The target is DNA-binding protein HXS53_08955, from unclassified Theionarchaea.

Target sequence: MDDIEEIRRKKMEELKSQQEQEQASIQEEIQKQMVLKQILDPAARERLARIKMANPTYGEQIEAVLFQLLQSGRIKAKLTEETFKQLIRQVFGSKKKDFHIERR

Starting binder, a nanobody numbered sequentially along its chain: QLQLVESGGGLVQAGGSMRLSCAASGSISGYTMGWHRQAPGKQRELVAAISGGQAIYDDSVKGRFTISRDNTKNTVYLQMNSLKVEDTAVYYCARADYGSIFNWSYWGQGTQVTVSS

Here is the predicted structure of the unmutated complex.
């Protein structure tokens, strides 16, 4: 009797914790998409989505680079798909360079 | 420990304007700053953020709200125009951890904004 009630109580606590973790993850993704929508044009976002679908780890690395560039003030306007492709090649396909991704 | 203090909230009629201020006790330069809101019975949501000179908005406020900052005064602003009843919420100022735009580690106590019809 007491063992059964303890098992049920622990299961309910576990389910609550899982729900809280899922909600936090959903909010983070909403914020991420809000940012990406405002720094990437639609074609660039579609390209990133395809990359994330094929290779989620690589897609996350690209996102991390975009957010670092945003925080450092190096993204001053939306990236076009062509500029986005060039950024990927420069960061992941050659030695490190300073980026200037301003399109004014 | 960084302290954030919001001010400027209150009661305003729909269609009106209001400006919120957030005074920080330390430097905000180089950090992502954001305004969040929590309406009754809803989850806290990001309304606007400013990162590296770029302003980022939730779609529900785009074109009506403007986030800005003055790094020399360590102050963040939210200009709210064309206010709607659904903008009624407690508004919180927040600063993200260095190197992040999604890890809000410092929060103000909030300021109430009430929009009457």
């Amino acid at each position: 009797m007491d063992d059964i009630e303890e098992i049920r109580r622990k299961k309910m606590e576990e389910l609550k914790s899982q729900q809280e973790q899922e909600q936090a993850s959903i909010q983070e993704e909403i914020q991420k998409q809000m940012v990406l929508k405002q720094i990437l044009d639609p074609a660039a976002r579609e390209r990133l989505a395809r990359i994330k679908m094929a290779n989620p780890t690589y897609g996350e690395q690209i996102e991390a680079v975009l957010f670092q560039l945003l925080q450092s003030g190096r993204i001053k306007a939306k990236l076009t798909e062509e500029t986005f492709k060039q950024l990927i090649r420069q960061v992941f396909g050659s030695k490190k360079k300073d980026f200037h991704i301003e399109r004014r | 420990q960084l302290q954030l203090v919001e001010s400027g909230g209150g009661l305003v009629q729909a269609g009106g304007s209001m400006r919120l201020s957030c005074a920080a006790s330390g430097s905000i330069s180089g950090y992502t700053m954001g305004w969040h809101r929590q309406a009754p019975g809803k989850q806290r949501e990001l309304v606007a953020a400013i990162s590296g000179g770029q302003a980022i908005y939730d779609d529900s406020v785009k074109g009506r709200f403007t986030i800005s900052r003055d790094n020399t005064k360590n102050t963040v602003y939210l200009q709210m125009n064309s206010l709607k009843v659904e903008d009624t919420a407690v508004y919180y100022c927040a600063r993200a951890d260095y190197g992040s735009i999604f890890n809000w580690s410092y929060w103000g106590q909030g300021t109430q904004v009430t929009v009457s019809s």

All structures and binding changes here are computed by a predictive model, and none is measured.

## Candidate 1: positions 58 and 101

Swapping D to P at position 58 in CDR2 and I to T at position 101 in CDR3 raises predicted affinity, making this the current lead. P58 rests against target M34, as D58 did. I101 lay against target F67 and L70, whereas the smaller T101 only grazes V35 and F67. The contacts do not explain the gain, and this pair alone cannot show which swap is responsible.

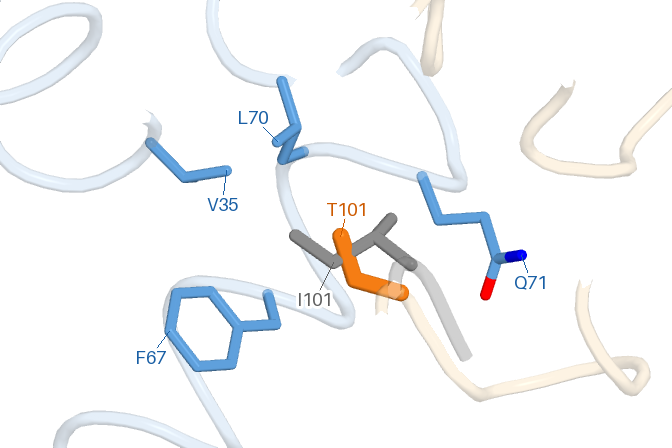
I to T at position 101, with the old side chain gray, the new one orange, and target V35, F67, L70 and Q71 blue. Throughout, dashed lines are the polar contacts of just the one model drawn; the description keeps to bonds found in a majority of the models.

## Candidate 2: position 51

With S to G at position 51 in CDR2, predicted affinity falls sharply. Serine sits against target L70, while glycine merely brushes Q71. Neighboring contacts rearrange, but apparently cannot make up for the missing side chain or a more flexible backbone.

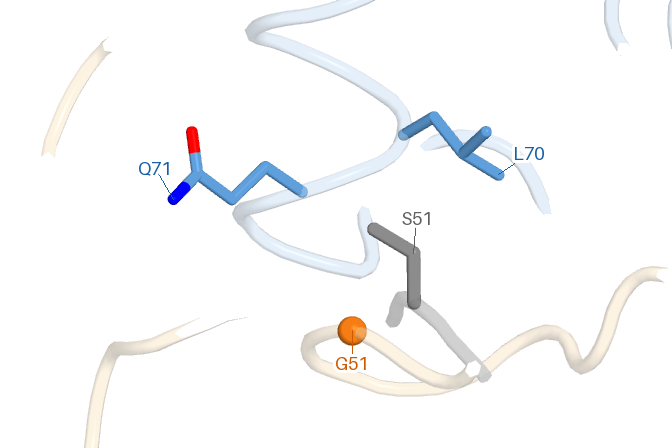
S to G at position 51, beside target L70 and Q71.

## Candidate 3: positions 52 and 55

G to F at position 52 and A to L at position 55 make the nanobody far less likely to bind, by the model. The original CDR2 residues lightly touch the target, G52 at L70, Q71 and G73, and A55 at Q38. No reliable complex emerges, possibly because one or both larger side chains lack room.

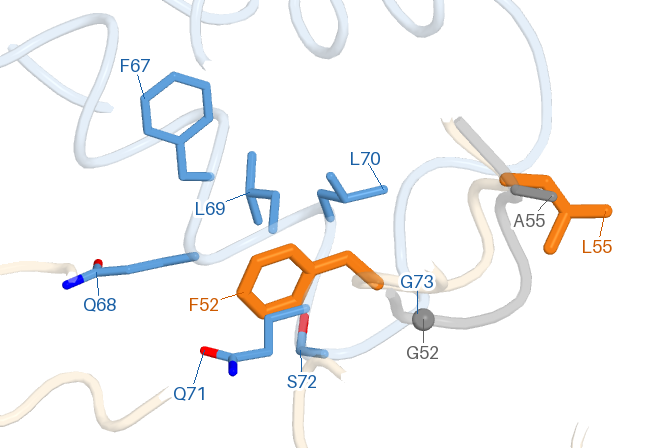
G to F at position 52 and A to L at position 55, overlaid on the current lead's pose near target F67 through G73.

## Candidate 4: position 99

G to Y at position 99 in CDR3 leaves predicted affinity about the same, and the swap is not kept. The glycine backbone hydrogen-bonds to target Q71, while tyrosine finds no consistent partner. That bond appears dispensable here.

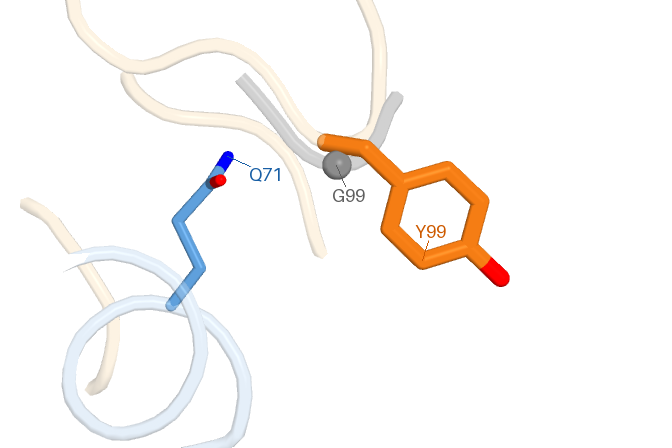
G to Y at position 99, with target Q71.

## Candidate 5: positions 55 and 100

Together, A to T at position 55 and S to P at position 100 are expected to reduce affinity greatly. In the current lead, A55 skims target Q38 and the S100 backbone hydrogen-bonds to target Q71. The candidate cannot be placed with confidence. Proline may distort CDR3, though the threonine could also be responsible.

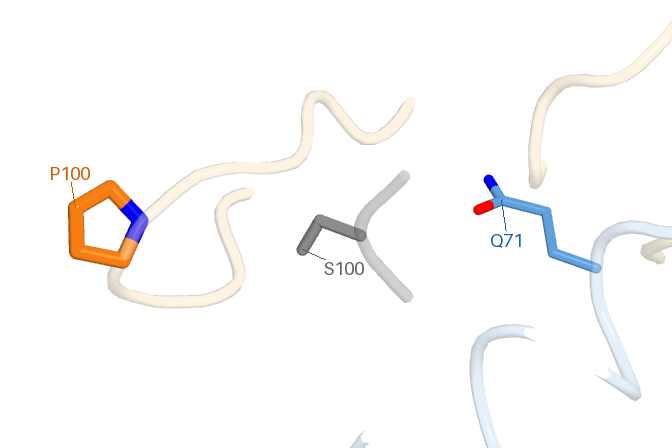
S to P at position 100, overlaid on the current lead's pose beside target Q71.

## Candidate 6: position 97

Predicted affinity falls with D to I at position 97. Aspartate has only marginal contact with target Q71, and isoleucine has no lasting contact at all. Binder F102 also loses its packing against target K32 and F67, suggesting an indirect effect on the shape of CDR3.

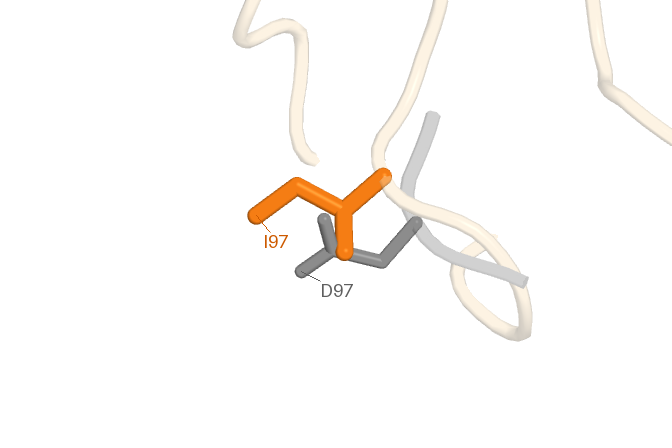
D to I at position 97, with no target residue near enough to draw.

## Candidate 7: positions 56 and 102

Combining I to Y at position 56 with F to D at position 102 lowers predicted affinity steeply. I56 nestles against target M34, V35 and Q38, and F102 against target Q31, K32, V35 and F67. The model finds no dependable arrangement afterward. Extra bulk at 56 or a charge on this largely nonpolar helical surface could each be the cause.

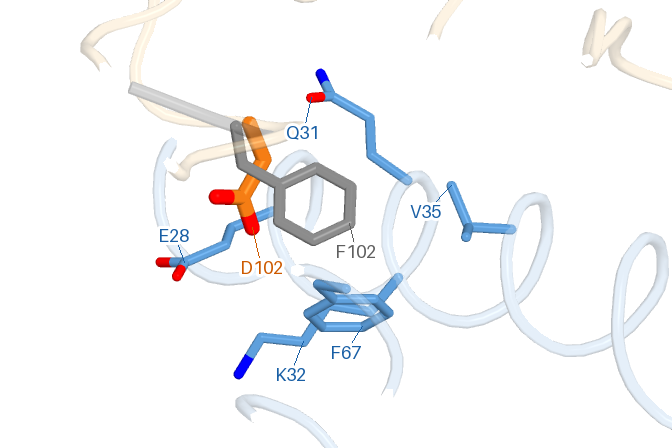
F to D at position 102, overlaid on the current lead's pose among target E28, Q31, K32, V35 and F67.

## Candidate 8: position 51

By the model, S to D at position 51 makes binding far less likely. Serine's contact with target L70 gives way to an uncertain pose. A carboxylate is costly to strip of water and probably suits the neighboring leucine poorly.

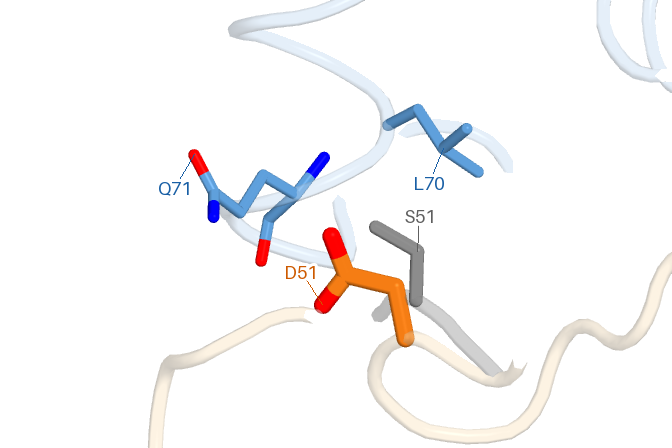
S to D at position 51, overlaid on the current lead's pose near target L70 and Q71.

## Candidate 9: positions 58 and 100

P to D at position 58 with S to G at position 100 leaves predicted affinity essentially level, so the current lead stays. Residue 58 loosens against target M34, and residue 100 trades its backbone hydrogen bond to target Q71 for a glancing touch. The swaps may be individually neutral or may cancel.

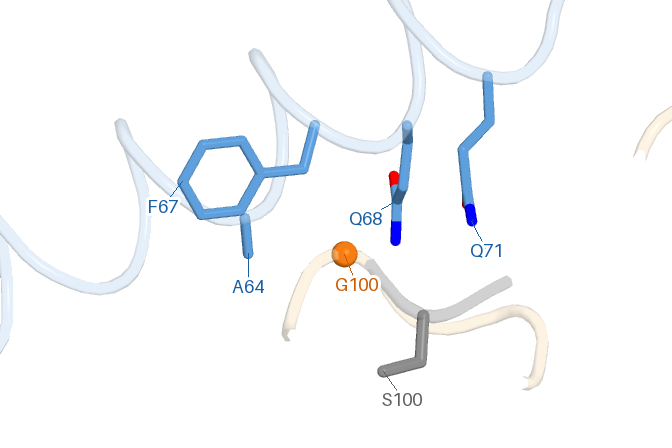
S to G at position 100, with target A64, F67, Q68 and Q71.

## Candidate 10: position 104

W to H at position 104 in CDR3 is expected to reduce affinity severely. Tryptophan hydrogen-bonds to target Q31, and with histidine no trustworthy complex forms. Histidine can also donate a hydrogen bond, so the reach or bulk of the indole may be what matters.

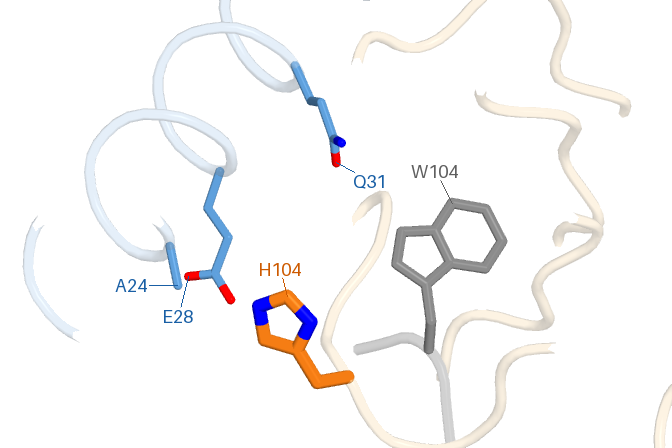
W to H at position 104, with target A24, E28 and Q31.

## Candidate 11: positions 52 and 58

G to T at position 52 and P to Y at position 58 bring a large fall in predicted affinity. T52 turns glycine's light touch into hydrogen bonds with the backbone of target Q71 and G73, and Y58 keeps the packing against target M34. However, binder Q54 loses its bonds to target Q38 and the K76 backbone. The rearrangement of CDR2 may cost more than the new bonds return.

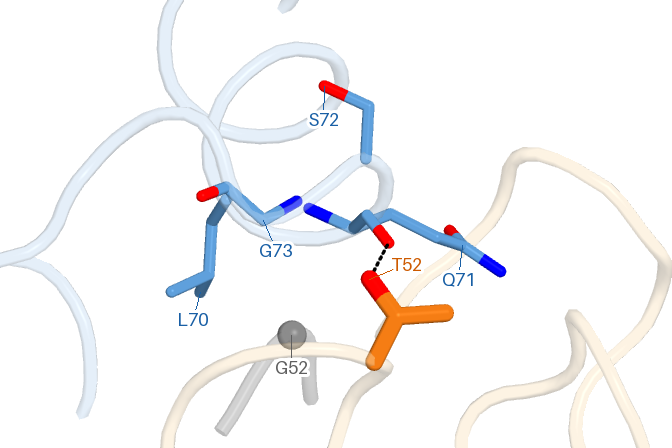
G to T at position 52, beside target L70, Q71, S72 and G73.

## Candidate 12: position 58

After P to V at position 58, the model rates binding as much less likely. Valine meets target M34 just as proline does, but binder framework residue D59 loses its salt bridge with target K37. The branched side chain may shift its neighbor out of alignment.

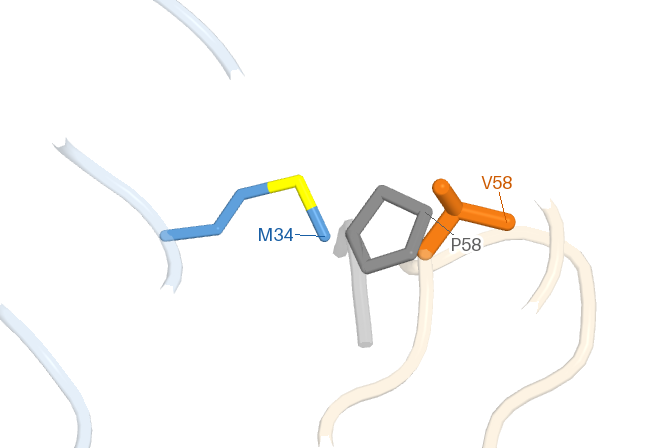
P to V at position 58, with target M34.

## Candidate 13: position 56

I to N at position 56 sharply reduces predicted affinity. Isoleucine covers target M34, V35 and Q38, whereas the asparagine candidate has no convincing pose. Since the two residues are broadly similar in size, hydrophobic character is probably what this patch requires.

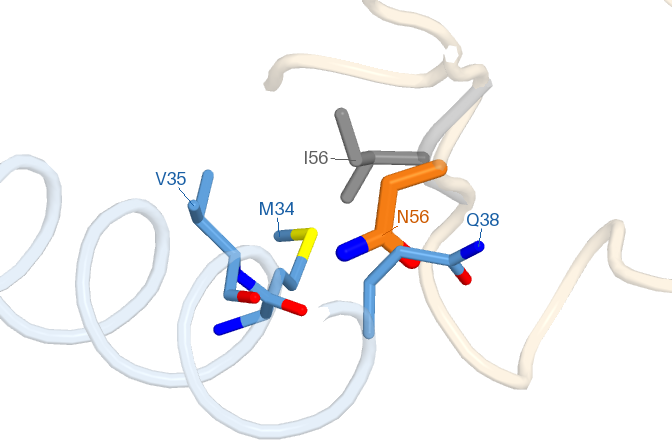
I to N at position 56, overlaid on the current lead's pose against target M34, V35 and Q38.

## Candidate 14: position 58

On its own, P to D at position 58 is expected to enhance affinity, and this becomes the current lead. Both residues lie against target M34, while binder S100 loses its bond to target Q71 and binder F102 its contact with target K32, so the contacts leave the gain unexplained. With D58 restored, only T101 differs from the start, which credits the first candidate's gain to that swap. The result also suggests that G100 offsets a benefit in candidate 9.

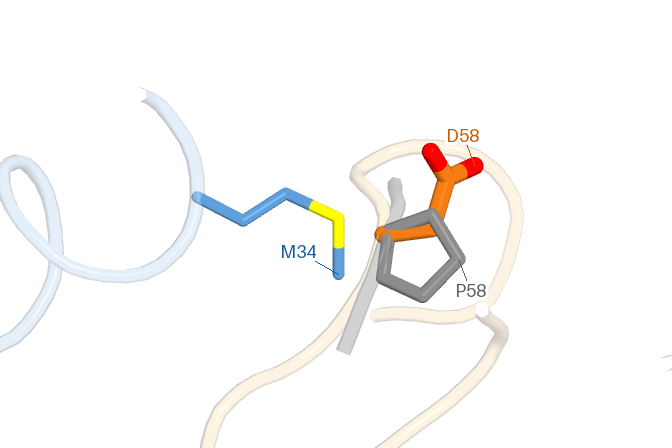
P to D at position 58, with target M34.

## Candidate 15: position 101

With T to A at position 101, predicted affinity rises, and the candidate takes over as the current lead. Threonine presses against target E28 in the preceding lead, whereas alanine only skirts E28, F67 and Q71. Isoleucine, threonine and alanine rank successively higher, suggesting that less bulk here lets CDR3 settle more comfortably.

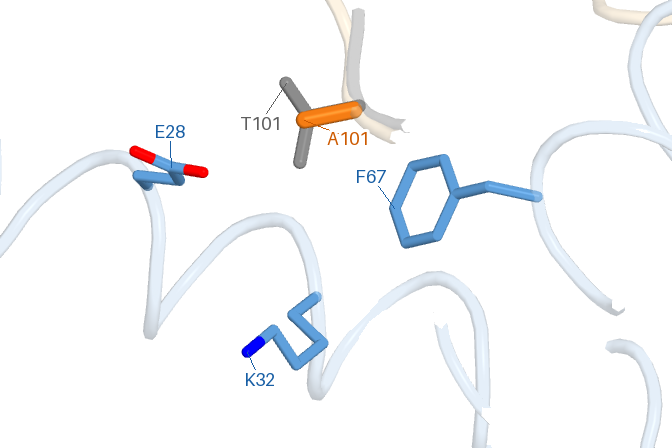
T to A at position 101, with target E28, K32 and F67.

## Candidate 16: positions 51 and 104

S to V at position 51 plus W to N at position 104 leaves the nanobody much less likely to bind, by the model. These swaps replace the partners of target L70 and Q31, and no reliable pose results. Both positions are sensitive to single swaps, so either could account for the loss.

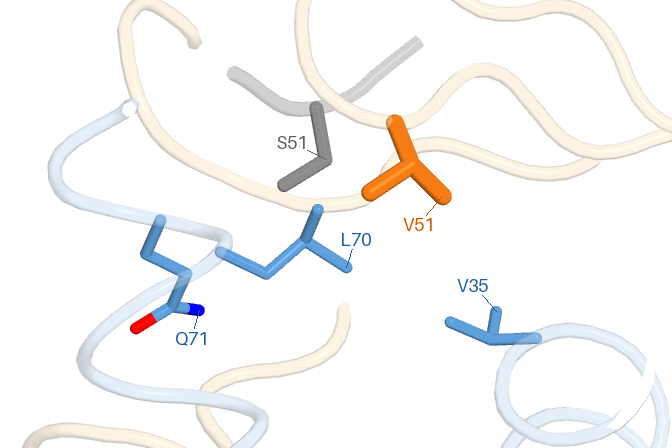
S to V at position 51, with target V35, L70 and Q71.

## Candidate 17: position 99

Predicted affinity drops steeply with G to T at position 99. The backbone hydrogen bond to target Q71 fades to a faint contact. Binder T32 and Y98 gain bonds to Q71, but packing is lost at target M34, A64 and Q71. Tyrosine gives up the same bond harmlessly in an earlier lead, so threonine's branching close to the backbone may be the difficulty.

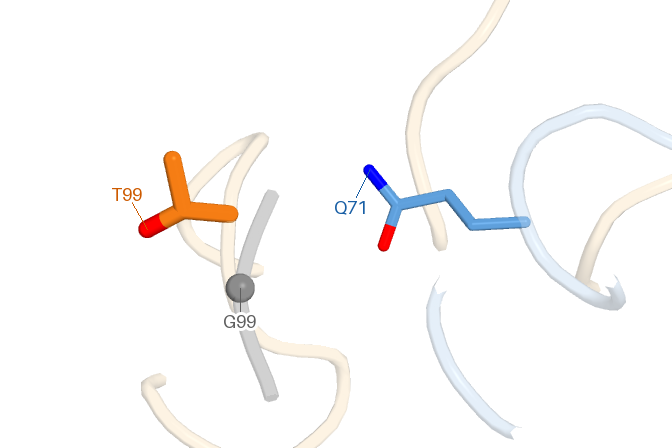
G to T at position 99, with target Q71.

## Candidate 18: position 98

Y to K at position 98 in CDR3 is expected to leave affinity about unchanged, and is not carried forward. Tyrosine lies against target Q68 and Q71 and hydrogen-bonds to the Q68 backbone, while lysine scarcely reaches Q71. The contacts do not show why this loss costs so little.

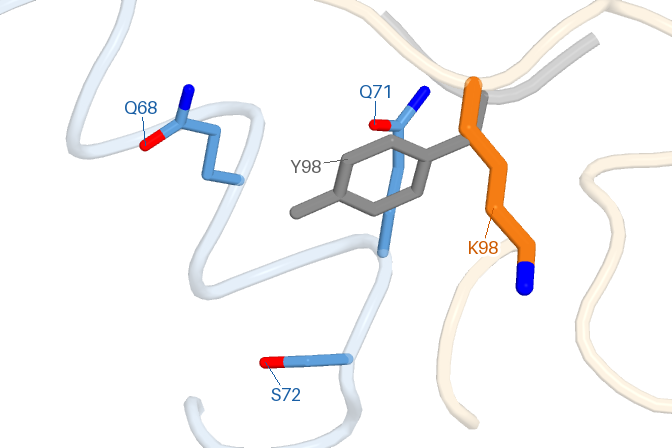
Y to K at position 98, with target Q68, Q71 and S72.

## What the predictions favor

Candidate 15 is the best design overall, with predicted affinity far above that of the start. Its only net swap is I to A at position 101.

Final sequence: QLQLVESGGGLVQAGGSMRLSCAASGSISGYTMGWHRQAPGKQRELVAAISGGQAIYDDSVKGRFTISRDNTKNTVYLQMNSLKVEDTAVYYCARADYGSAFNWSYWGQGTQVTVSS

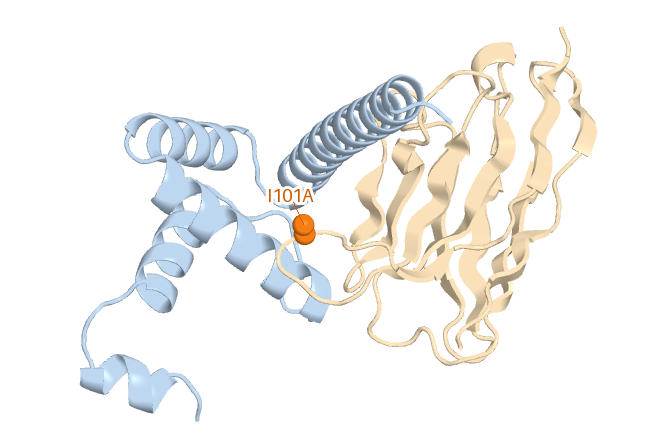
The final complex, with the target pale blue, the binder pale orange, and the I to A swap at position 101 as orange spheres.

The predictions favor hydrophobic side chains against the target's helices: binder I56 on M34, V35 and Q38, and binder F102 on V35, F67 and L70, although F102 is never swapped alone. They also favor a small, neutral serine at binder position 51 beside target L70, tryptophan at 104 for target Q31, and aspartate at 58 beside target M34. In the modelled complex, binder Q54 adds hydrogen bonds to target Q38 and the I75 and K76 backbone, while framework L46 meets target Q31 and M34, and framework D59 pairs with target K37.

At binder position 101, small is preferred, with alanine the best of those tried. Position 98 tolerates lysine and position 99 tolerates tyrosine, without benefit. The predictions argue against glycine or aspartate at 51, asparagine at 56, valine at 58, isoleucine at 97, threonine at 99 and histidine at 104. Larger residues at 52 and 55, proline at 100 and a negative charge at 102 also look unfavorable, though that evidence comes only from paired swaps.